# A nanobody against chloroplast translation initiation factor IF-1

The target was chloroplastic translation initiation factor IF-1, and the binder was a 113-residue nanobody (VHH). All structures and effects on binding here were predicted by a computer model, and none was measured.

Target sequence: MKKKSRLILEGIVTQCLSNGLFRVKLKLNDELIIAYLSGKIRQNFIRIIVGDKVDVELSLYDLTRGRIIHRYRSQNKNS

Starting design: QVQLQESGGGLVQAGGSLRLSCAASGNLASIAIVGWYRQAPGKEREFVAAIAITGITDYADSVKGRFTISRDNAKNTVYLQMNSLKPEDTAVYYCASTGLQYWGQGTQVTVSS

Predicted starting complex, target first:
Amino acid sequence: MKKKSRLILEGIVTQCLSNGLFRVKLKLNDELIIAYLSGKIRQNFIRIIVGDKVDVELSLYDLTRGRIIHRYRSQNKNS
Amino acid sequence: QVQLQESGGGLVQAGGSLRLSCAASGNLASIAIVGWYRQAPGKEREFVAAIAITGITDYADSVKGRFTISRDNAKNTVYLQMNSLKPEDTAVYYCASTGLQYWGQGTQVTVSS
């Protein structure tokens, strides 16, 4: 089975939407995209909130939606 | 709002070549992915090829090795070079982008035997 090329871009979650969707601002070009959680994110009970830095895999079949595949750990920012 | 305009379609004999163009009305560099899709009569629209702002490309298995996608940021245009065309490539070809998901009107490609 051949590997397909993957486009994975970093972004910041700007909004949690209904139905498990998130709006993400891509760091590379500031584009806003809508993304859903990968099965691995859900299976590991990883919570996504506004402000999280994430990796988003962009879909070649559905250009309206990307897939969040990784959440970068945030540090406790107790000032 | 980015709008896309397809052009370059036409009638070609099997084995021939065509180059399709997808001209963007805005800054192409603000668009993460531009892709080509096609729809033959009575069939669902299918993925053909895509190119990312990073230069990464991907192709449907049915066109791999025959089609090449490229982008020219200075001209705000994405190209699809289609070589070794087959009658099964006959379809309306659409370009589309990430973000606002605005579709072009499509361009007809007809490959005769």

Residues are numbered sequentially along each chain, not by an antibody scheme.

The starting nanobody sat across the target's strands and neighbouring loops. In CDR1, the backbones of Ser30 and Ala32 hydrogen-bonded to the target's Asn29 and Glu31, respectively, while Ile33 packed on target Leu7, Leu58 and Leu63. In CDR2, Ala52, Ile53 and Asp58 rested on target Leu7, Leu28 and Leu60, in that order. Thr98 of CDR3 hydrogen-bonded to target Glu31. Framework residues Tyr37 and Phe47 covered the target loop carrying Leu60, Tyr61 and Leu63.

Each trial mutated the parent, meaning the best design so far, and was compared with it. Mutated residues always belong to the binder.

## The CDRs around the target's leucines and Glu31

Trial 1 combined Asp58→Thr, Ala96→Ser and Gln101→Phe. Asp58 had packed on target Leu60, Ala96 had grazed target Leu63, and Gln101 had no steady partner. The variant underperformed in silico. It yielded no reliable pose, so the cause could not be traced.

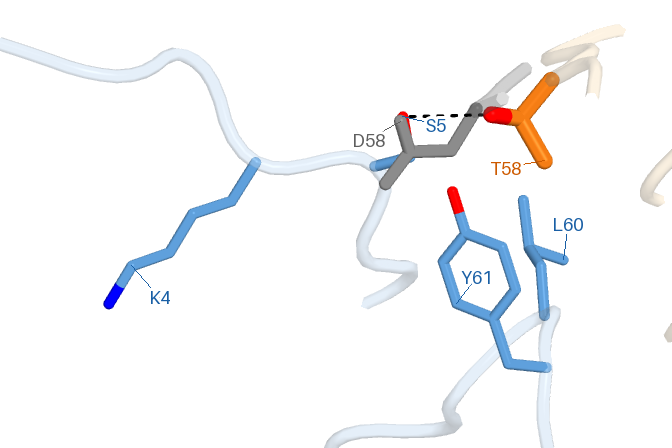
Asp58→Thr near target Ser5, Leu60 and Tyr61, with the old side chain gray, the new one orange and target residues blue. In every panel, a dashed line is a polar contact in that particular model; only those that persist from model to model count as bonds in the text.

Trial 2 made Ser30→Ala, Ala32→Gly and Gly99→Asp. The first two residues had supplied backbone hydrogen bonds to target Asn29 and Glu31, while Gly99 had brushed target Glu31, Leu32 and Leu63. The modelled interface deteriorated sharply, and its geometry became uncertain. Glycine may have loosened CDR1, or the aspartate may have been repelled by Glu31.

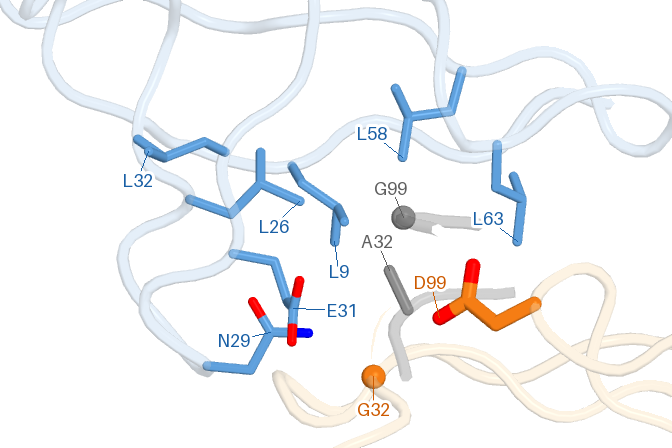
Ala32→Gly and Gly99→Asp with target Asn29, Glu31, Leu32 and Leu63.

Ile56→Pro and Ser97→Phe formed trial 3. Ile56 had lightly touched target Ser5, Arg6 and Leu7, and Ser97 had just reached target Leu63. The pair was predicted to be very harmful, and no dependable pose emerged. Proline could have distorted CDR2, or phenylalanine could have crowded the base of CDR3.

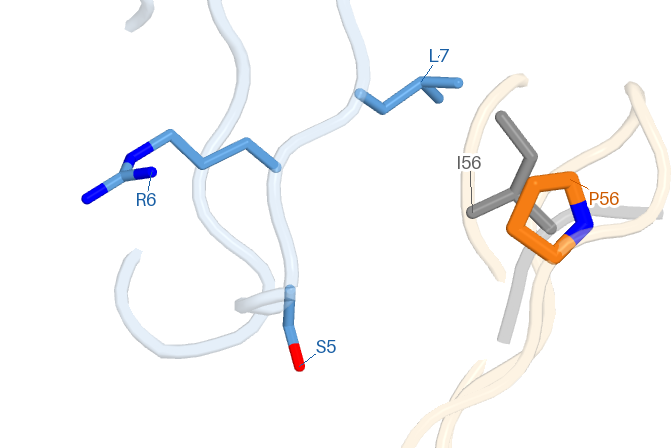
Ile56→Pro beside target Ser5, Arg6 and Leu7.

Trial 4 tested Thr98→Ile alone, at the residue that hydrogen-bonded to target Glu31. It was predicted to impair binding, and the binder could not be placed with confidence. Isoleucine lacks threonine's hydroxyl, and presumably offered too little in exchange for that bond.

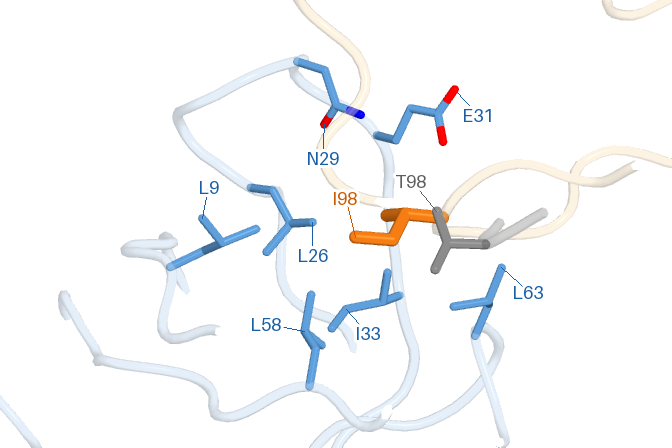
Thr98→Ile among target Glu31, Ile33, Leu58 and Leu63.

In trial 5, Ser30→Glu altered a residue whose backbone bonded to target Asn29. The mutation was predicted to be harmless but no help, and the parent was kept. The bond survived, probably because a main-chain contact asks little of the side chain.

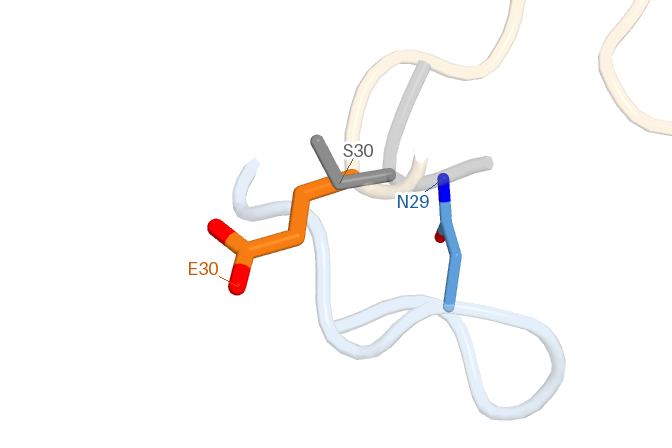
Ser30→Glu next to target Asn29.

Trial 6 brought together Ile33→Asp, Gly35→Leu and Thr98→Tyr. Ile33 had lain on target Leu7, Leu58 and Leu63, Gly35 had skimmed Leu63, and Thr98 had bonded to target Glu31. The variant was predicted to bind far more weakly and had no trustworthy pose. Burying a carboxylate among leucines is costly, which made Asp33 a likely suspect, though either larger side chain could also have clashed.

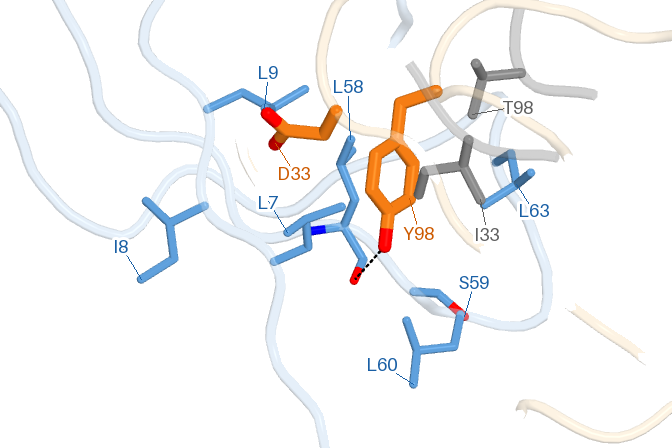
Thr98→Tyr and Ile33→Asp with target Leu7, Leu58, Leu60 and Leu63.

## CDR2 beside the target's N-terminal segment

Trial 7 was Ile56→Leu, where the isoleucine had only brushed target Ser5, Arg6 and Leu7. The modelled interface improved, and this variant became the parent. Leu56 packed on Ser5 and Leu7. Leucine branches one carbon farther from the backbone, which probably let the same nonpolar bulk lie closer to the target.

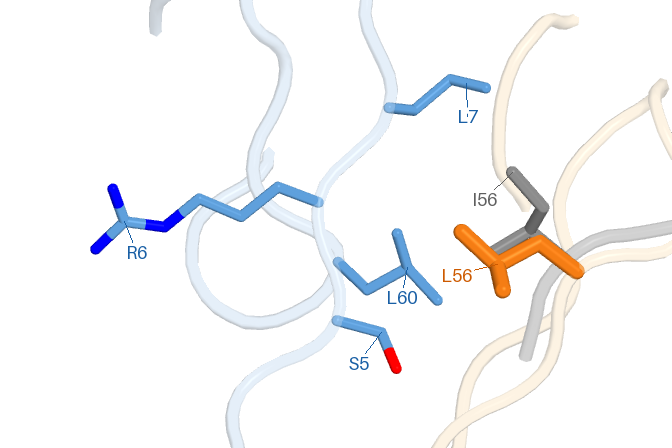
Ile56→Leu against target Ser5, Arg6, Leu7 and Leu60.

## CDR1 and CDR3 between the target's Asn29 and Leu63 loops

Trial 8 combined Ser30→Asn, Thr98→Phe and Gln101→Tyr. Ser30 had bonded through its backbone to target Asn29, Thr98 had bonded to target Glu31, and Gln101 had been free. The variant underperformed in silico. Asn30 kept the backbone bond, Tyr101 found no stable partner, and Phe98 traded the Glu31 bond for packing on target Ile33, Leu58, Leu63, Thr64 and Arg65. These contacts did not readily explain the decline.

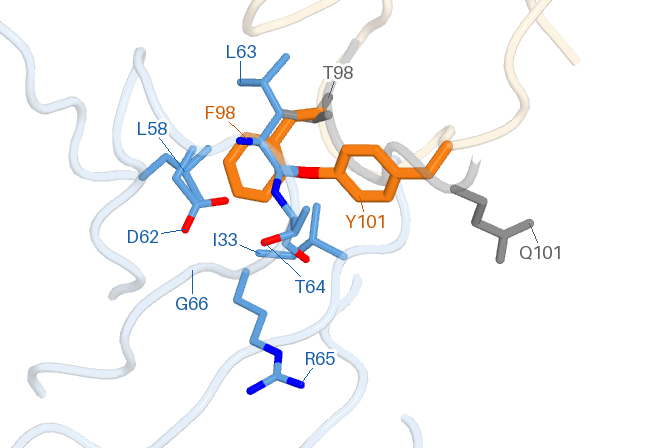
Thr98→Phe and Gln101→Tyr with target Ile33, Leu58, Leu63, Thr64 and Arg65.

Ala29→Trp, Ile31→Met and Ala50→Ile made up trial 9. The backbone of Ala29 had bonded to target Asn29, Ile31 had grazed target Asn29 and Glu31, and Ala50 had packed on target Leu60. They were predicted to impair binding severely, leaving no credible pose. Isoleucine may have overfilled the space beside Leu60, but the CDR1 mutations could not be excluded.

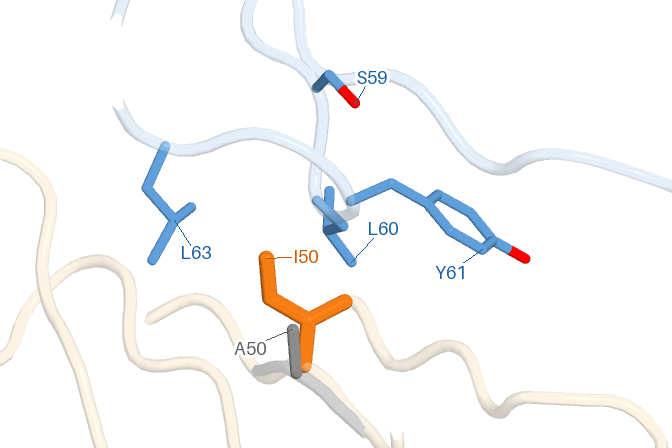
Ala50→Ile near target Leu60, Tyr61 and Leu63, with the variant laid onto the earlier design's pose.

Trial 10 paired Ser30→Asn with Thr98→Phe, again at the residues bonded to target Asn29 and Glu31. This variant was predicted to bind more weakly than the parent. Both new residues made the same contacts as in trial 8, and binder Ile53 lost its packing on target Asn29. Tyr101 was therefore not needed to produce a decline.

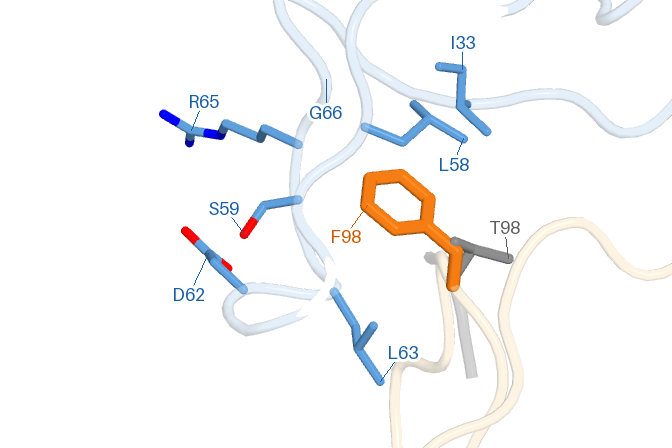
Thr98→Phe with target Ile33, Leu58, Leu63 and Arg65.

Trial 11 joined Ser97→Gly, Thr98→Phe and Gln101→Tyr. Ser97 had lightly touched target Leu63, Thr98 had bonded to target Glu31, and Gln101 had no lasting contact. The variant outperformed the parent in silico, and all three mutations were carried forward. Gly97 still only grazed Leu63, while Phe98 packed on target Ile33, Leu58, Leu63 and Arg65. Tyr101 now lay on target Thr64 and hydrogen-bonded to its backbone. Glycine may have let CDR3 seat both rings, but this design also differed from trial 8 in retaining Ser30, so the credit could not be assigned.

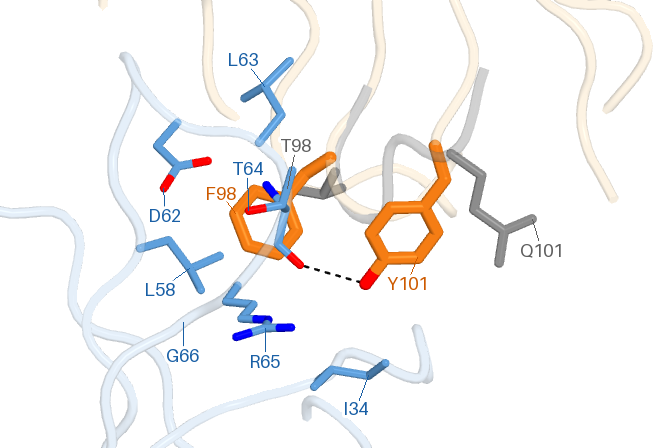
Thr98→Phe and Gln101→Tyr beside target Leu58, Leu63, Thr64 and Arg65.

## CDR2 and CDR1 along the rim

In trial 12, Leu56→Asp replaced the side chain packed on target Ser5 and Leu7. It was predicted to be harmful. Asp56 hardly reached Leu7, although binder Asp58 gained a hydrogen bond to Ser5. As in trial 7, the result suggested that nonpolar packing mattered here, and a short, charged side chain could not supply it.

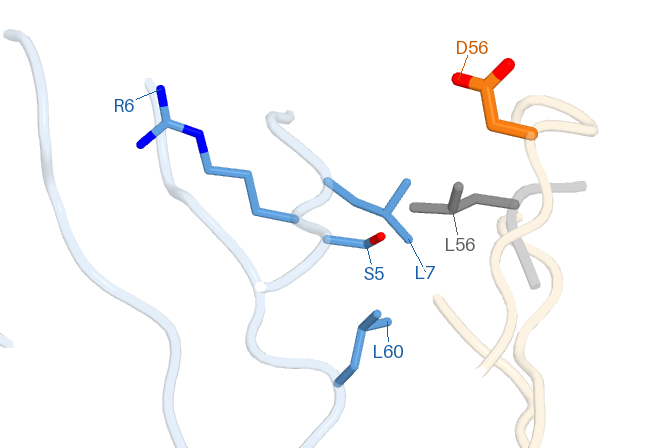
Leu56→Asp near target Ser5, Arg6 and Leu7.

Trial 13 made Asp58→Ala and Tyr101→Ile. In this parent, Asp58 had packed on target Leu60 and bonded to target Tyr61, while Tyr101 had held target Thr64. The modelled interface deteriorated greatly. Ala58 kept only the Leu60 contact, and Ile101 had no steady partner. Binder Tyr37 also lost its bond to the Leu60 backbone, and Leu56 left target Ser5. Removing polar anchors on both sides of the Leu60 loop may have unsettled the whole fit.

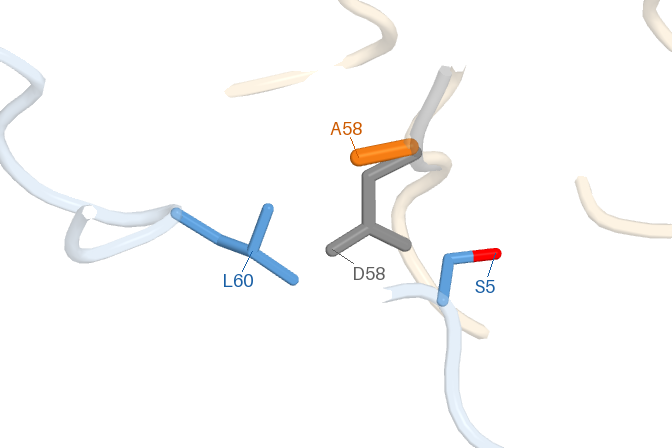
Asp58→Ala with target Ser5 and Leu60, the old binder laid onto the new pose.

Trial 14 tested Ile31→Lys, at a residue in faint contact with target Asn29 and Glu31. The variant was predicted to bind much more weakly. Lys31 did form a salt bridge with Glu31, so the contacts did not account for the result. Isoleucine may have been supporting the shape of CDR1, a role that an exposed ion pair would not replace.

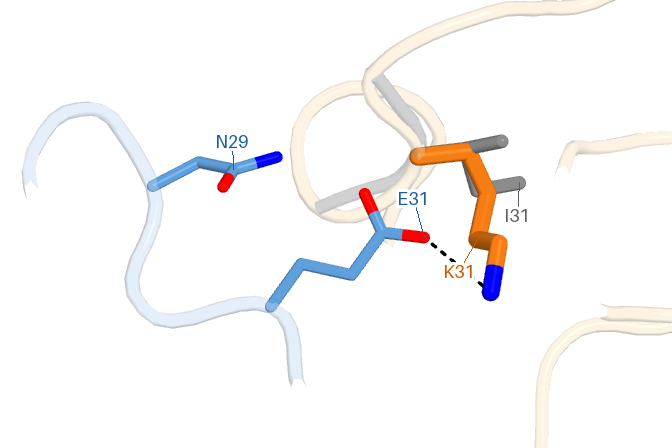
Ile31→Lys beside target Asn29 and Glu31.

Ile53→Phe, in trial 15, enlarged a side chain that had packed on target Leu28 and Asn29. It was predicted to impair binding. Phe53 retained only Leu28, and binder Leu56 came off target Leu7. The flat ring probably fitted this spot less well and shifted CDR2.

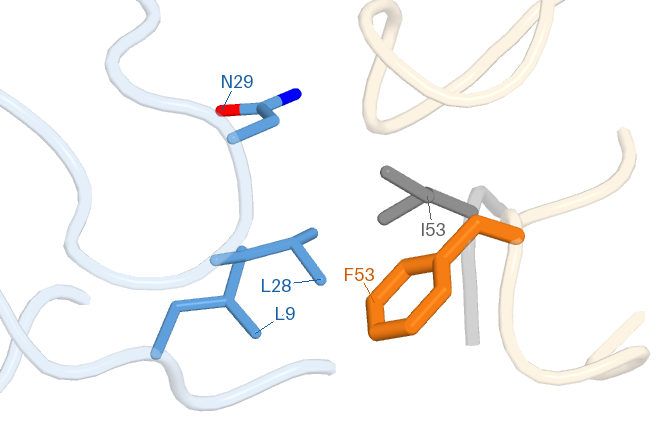
Ile53→Phe with target Leu9, Leu28 and Asn29.

## The hydrophobic patch and its borders

Trial 16 combined Phe98→Ser and Leu100→Phe. Phe98 had covered target Ile33, Leu58, Leu63 and Arg65, whereas Leu100 had no consistent contact. The variant underperformed in silico. Ser98 restored a hydrogen bond to target Glu31, Phe100 merely grazed target Thr64, and Tyr101 lost its bond to the Thr64 backbone. In this version of CDR3, the ring's packing seemed worth more than the Glu31 bond, though Phe100 may have shared the blame.

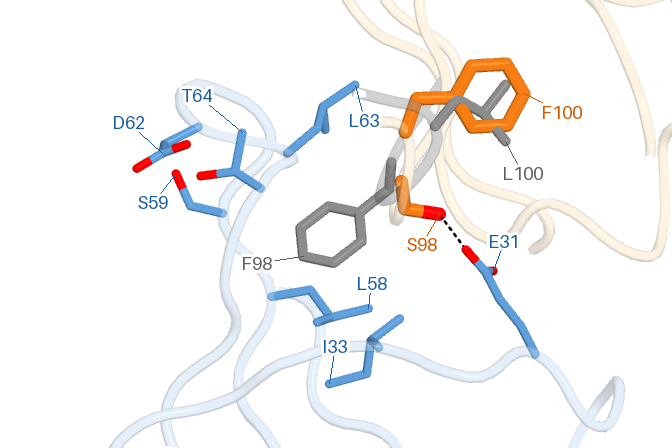
Phe98→Ser and Leu100→Phe with target Glu31, Ile33, Leu58, Leu63 and Thr64.

Trial 17 introduced Ile31→Arg, Ile33→His and Asp58→Glu. Ile31 had brushed target Asn29 and Glu31, Ile33 had packed on target Leu7, Leu58, Leu60 and Leu63, and Asp58 had engaged target Leu60 and Tyr61. Together they were predicted to be very harmful. Arg31 packed and formed a salt bridge with Glu31, and Glu58 kept its partners while adding packing on Tyr61. His33 bonded to the backbone of target Ser59 but retained only Leu60 among the leucines, and binder Ala29 lost its bond to Asn29. The new polar contacts probably could not repay the lost hydrophobic packing, and Arg31 may have carried the same cost as Lys31.

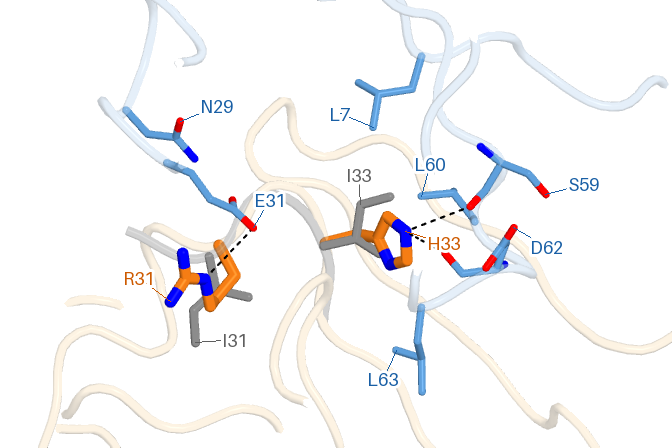
Ile33→His and Ile31→Arg with target Leu7, Glu31, Ser59, Leu60 and Leu63.

In trial 18, Gly99→Asn changed a residue that shared a main-chain hydrogen bond with target Leu63. The modelled interface deteriorated. Asn99 kept that bond and added one to the backbone of target Leu32, so the contacts offered no explanation. The loop may have needed glycine's small size or flexibility.

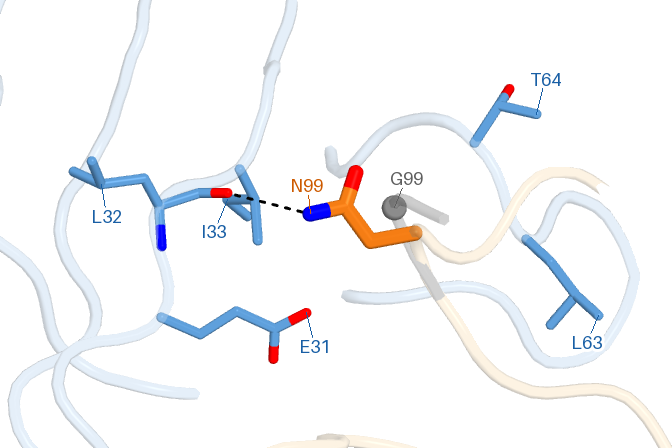
Gly99→Asn near target Glu31, Leu32, Ile33 and Leu63.

Trial 19 paired Ala29→Tyr with Asp58→Trp. Ala29 had bonded through its backbone to target Asn29, and Asp58 had packed on target Leu60 and bonded to target Tyr61. The variant was predicted to bind more tightly and became the parent. Tyr29 kept the backbone bond and packed on target Leu28 and Asn29. Trp58 gave up the Tyr61 bond, but packed on target Leu7 and Leu60 and bonded to the backbone of target Ser5. Binder Trp103 also gained target Leu63, while Ala50 left Leu60, Leu56 left Leu7, and Tyr101 lost its Thr64 hydrogen bond. Aromatic cover over exposed leucines probably outweighed these losses, though neither mutation was tested alone.

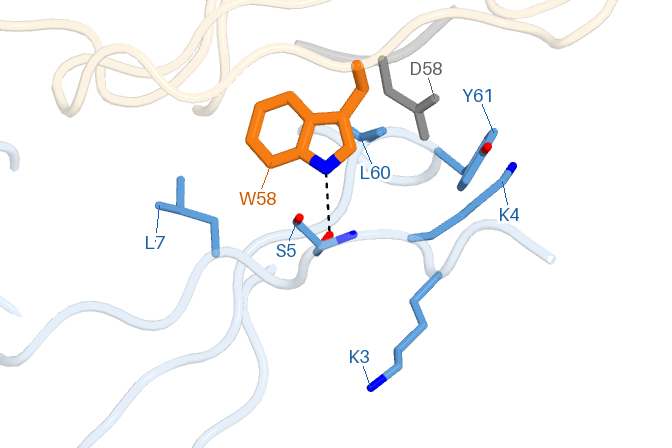
Asp58→Trp with target Ser5, Leu7, Leu60 and Tyr61.

## The whole interface

The best design came from trial 19 and carried Ala29→Tyr, Ile56→Leu, Asp58→Trp, Ser97→Gly, Thr98→Phe and Gln101→Tyr. It far outperformed the starting design in silico, and its interface was predicted with confidence. One possible blemish was framework Lys64, which lay near the like-charged target Lys2.

Final design: QVQLQESGGGLVQAGGSLRLSCAASGNLYSIAIVGWYRQAPGKEREFVAAIAITGLTWYADSVKGRFTISRDNAKNTVYLQMNSLKPEDTAVYYCAGFGLYYWGQGTQVTVSS

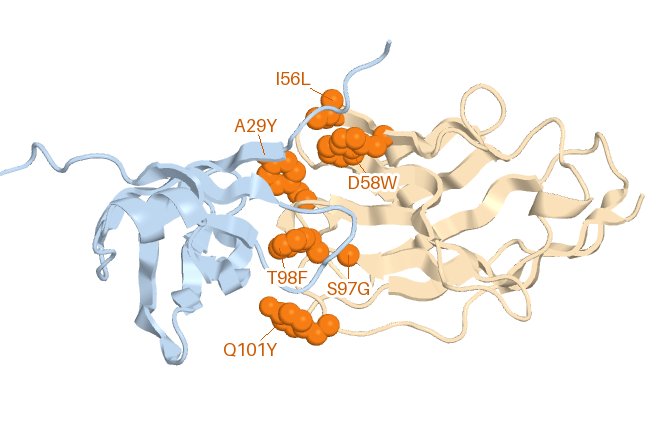
The final complex, with the target pale blue, the binder pale orange and side chains that differ from the start as orange spheres.

## What this target wants from a binder

The predictions favored nonpolar cover for the target's Leu7, Leu58, Leu60 and Leu63. Binder Ile33 sat at the centre, with Tyr37, Phe47 and Trp103 around the Leu60 loop. Leucine at 56 was the only gain isolated by a single mutation. Aromatics at 29, 58, 98 and 101 were favored in particular combinations, and Phe98 appeared in an improved design only alongside Gly97, Tyr101 and Ser30.

At the rim, the models favored isoleucine at 31 and 53 and glycine at 99. Main-chain hydrogen bonds tied binder residues 29 and 30 to target Asn29, residue 32 to target Glu31, and residue 99 to target Leu63. Position 30 tolerated glutamate.

The predictions argued against lysine at 31, phenylalanine at 53, aspartate at 56, asparagine at 99 and isoleucine in place of Thr98. Polar residues at 33 and bulk at 35, 50 or 97 also looked unfavorable, though they were tried only in groups. Overall, the models favored well-fitted hydrophobic side chains over added salt bridges to target Glu31.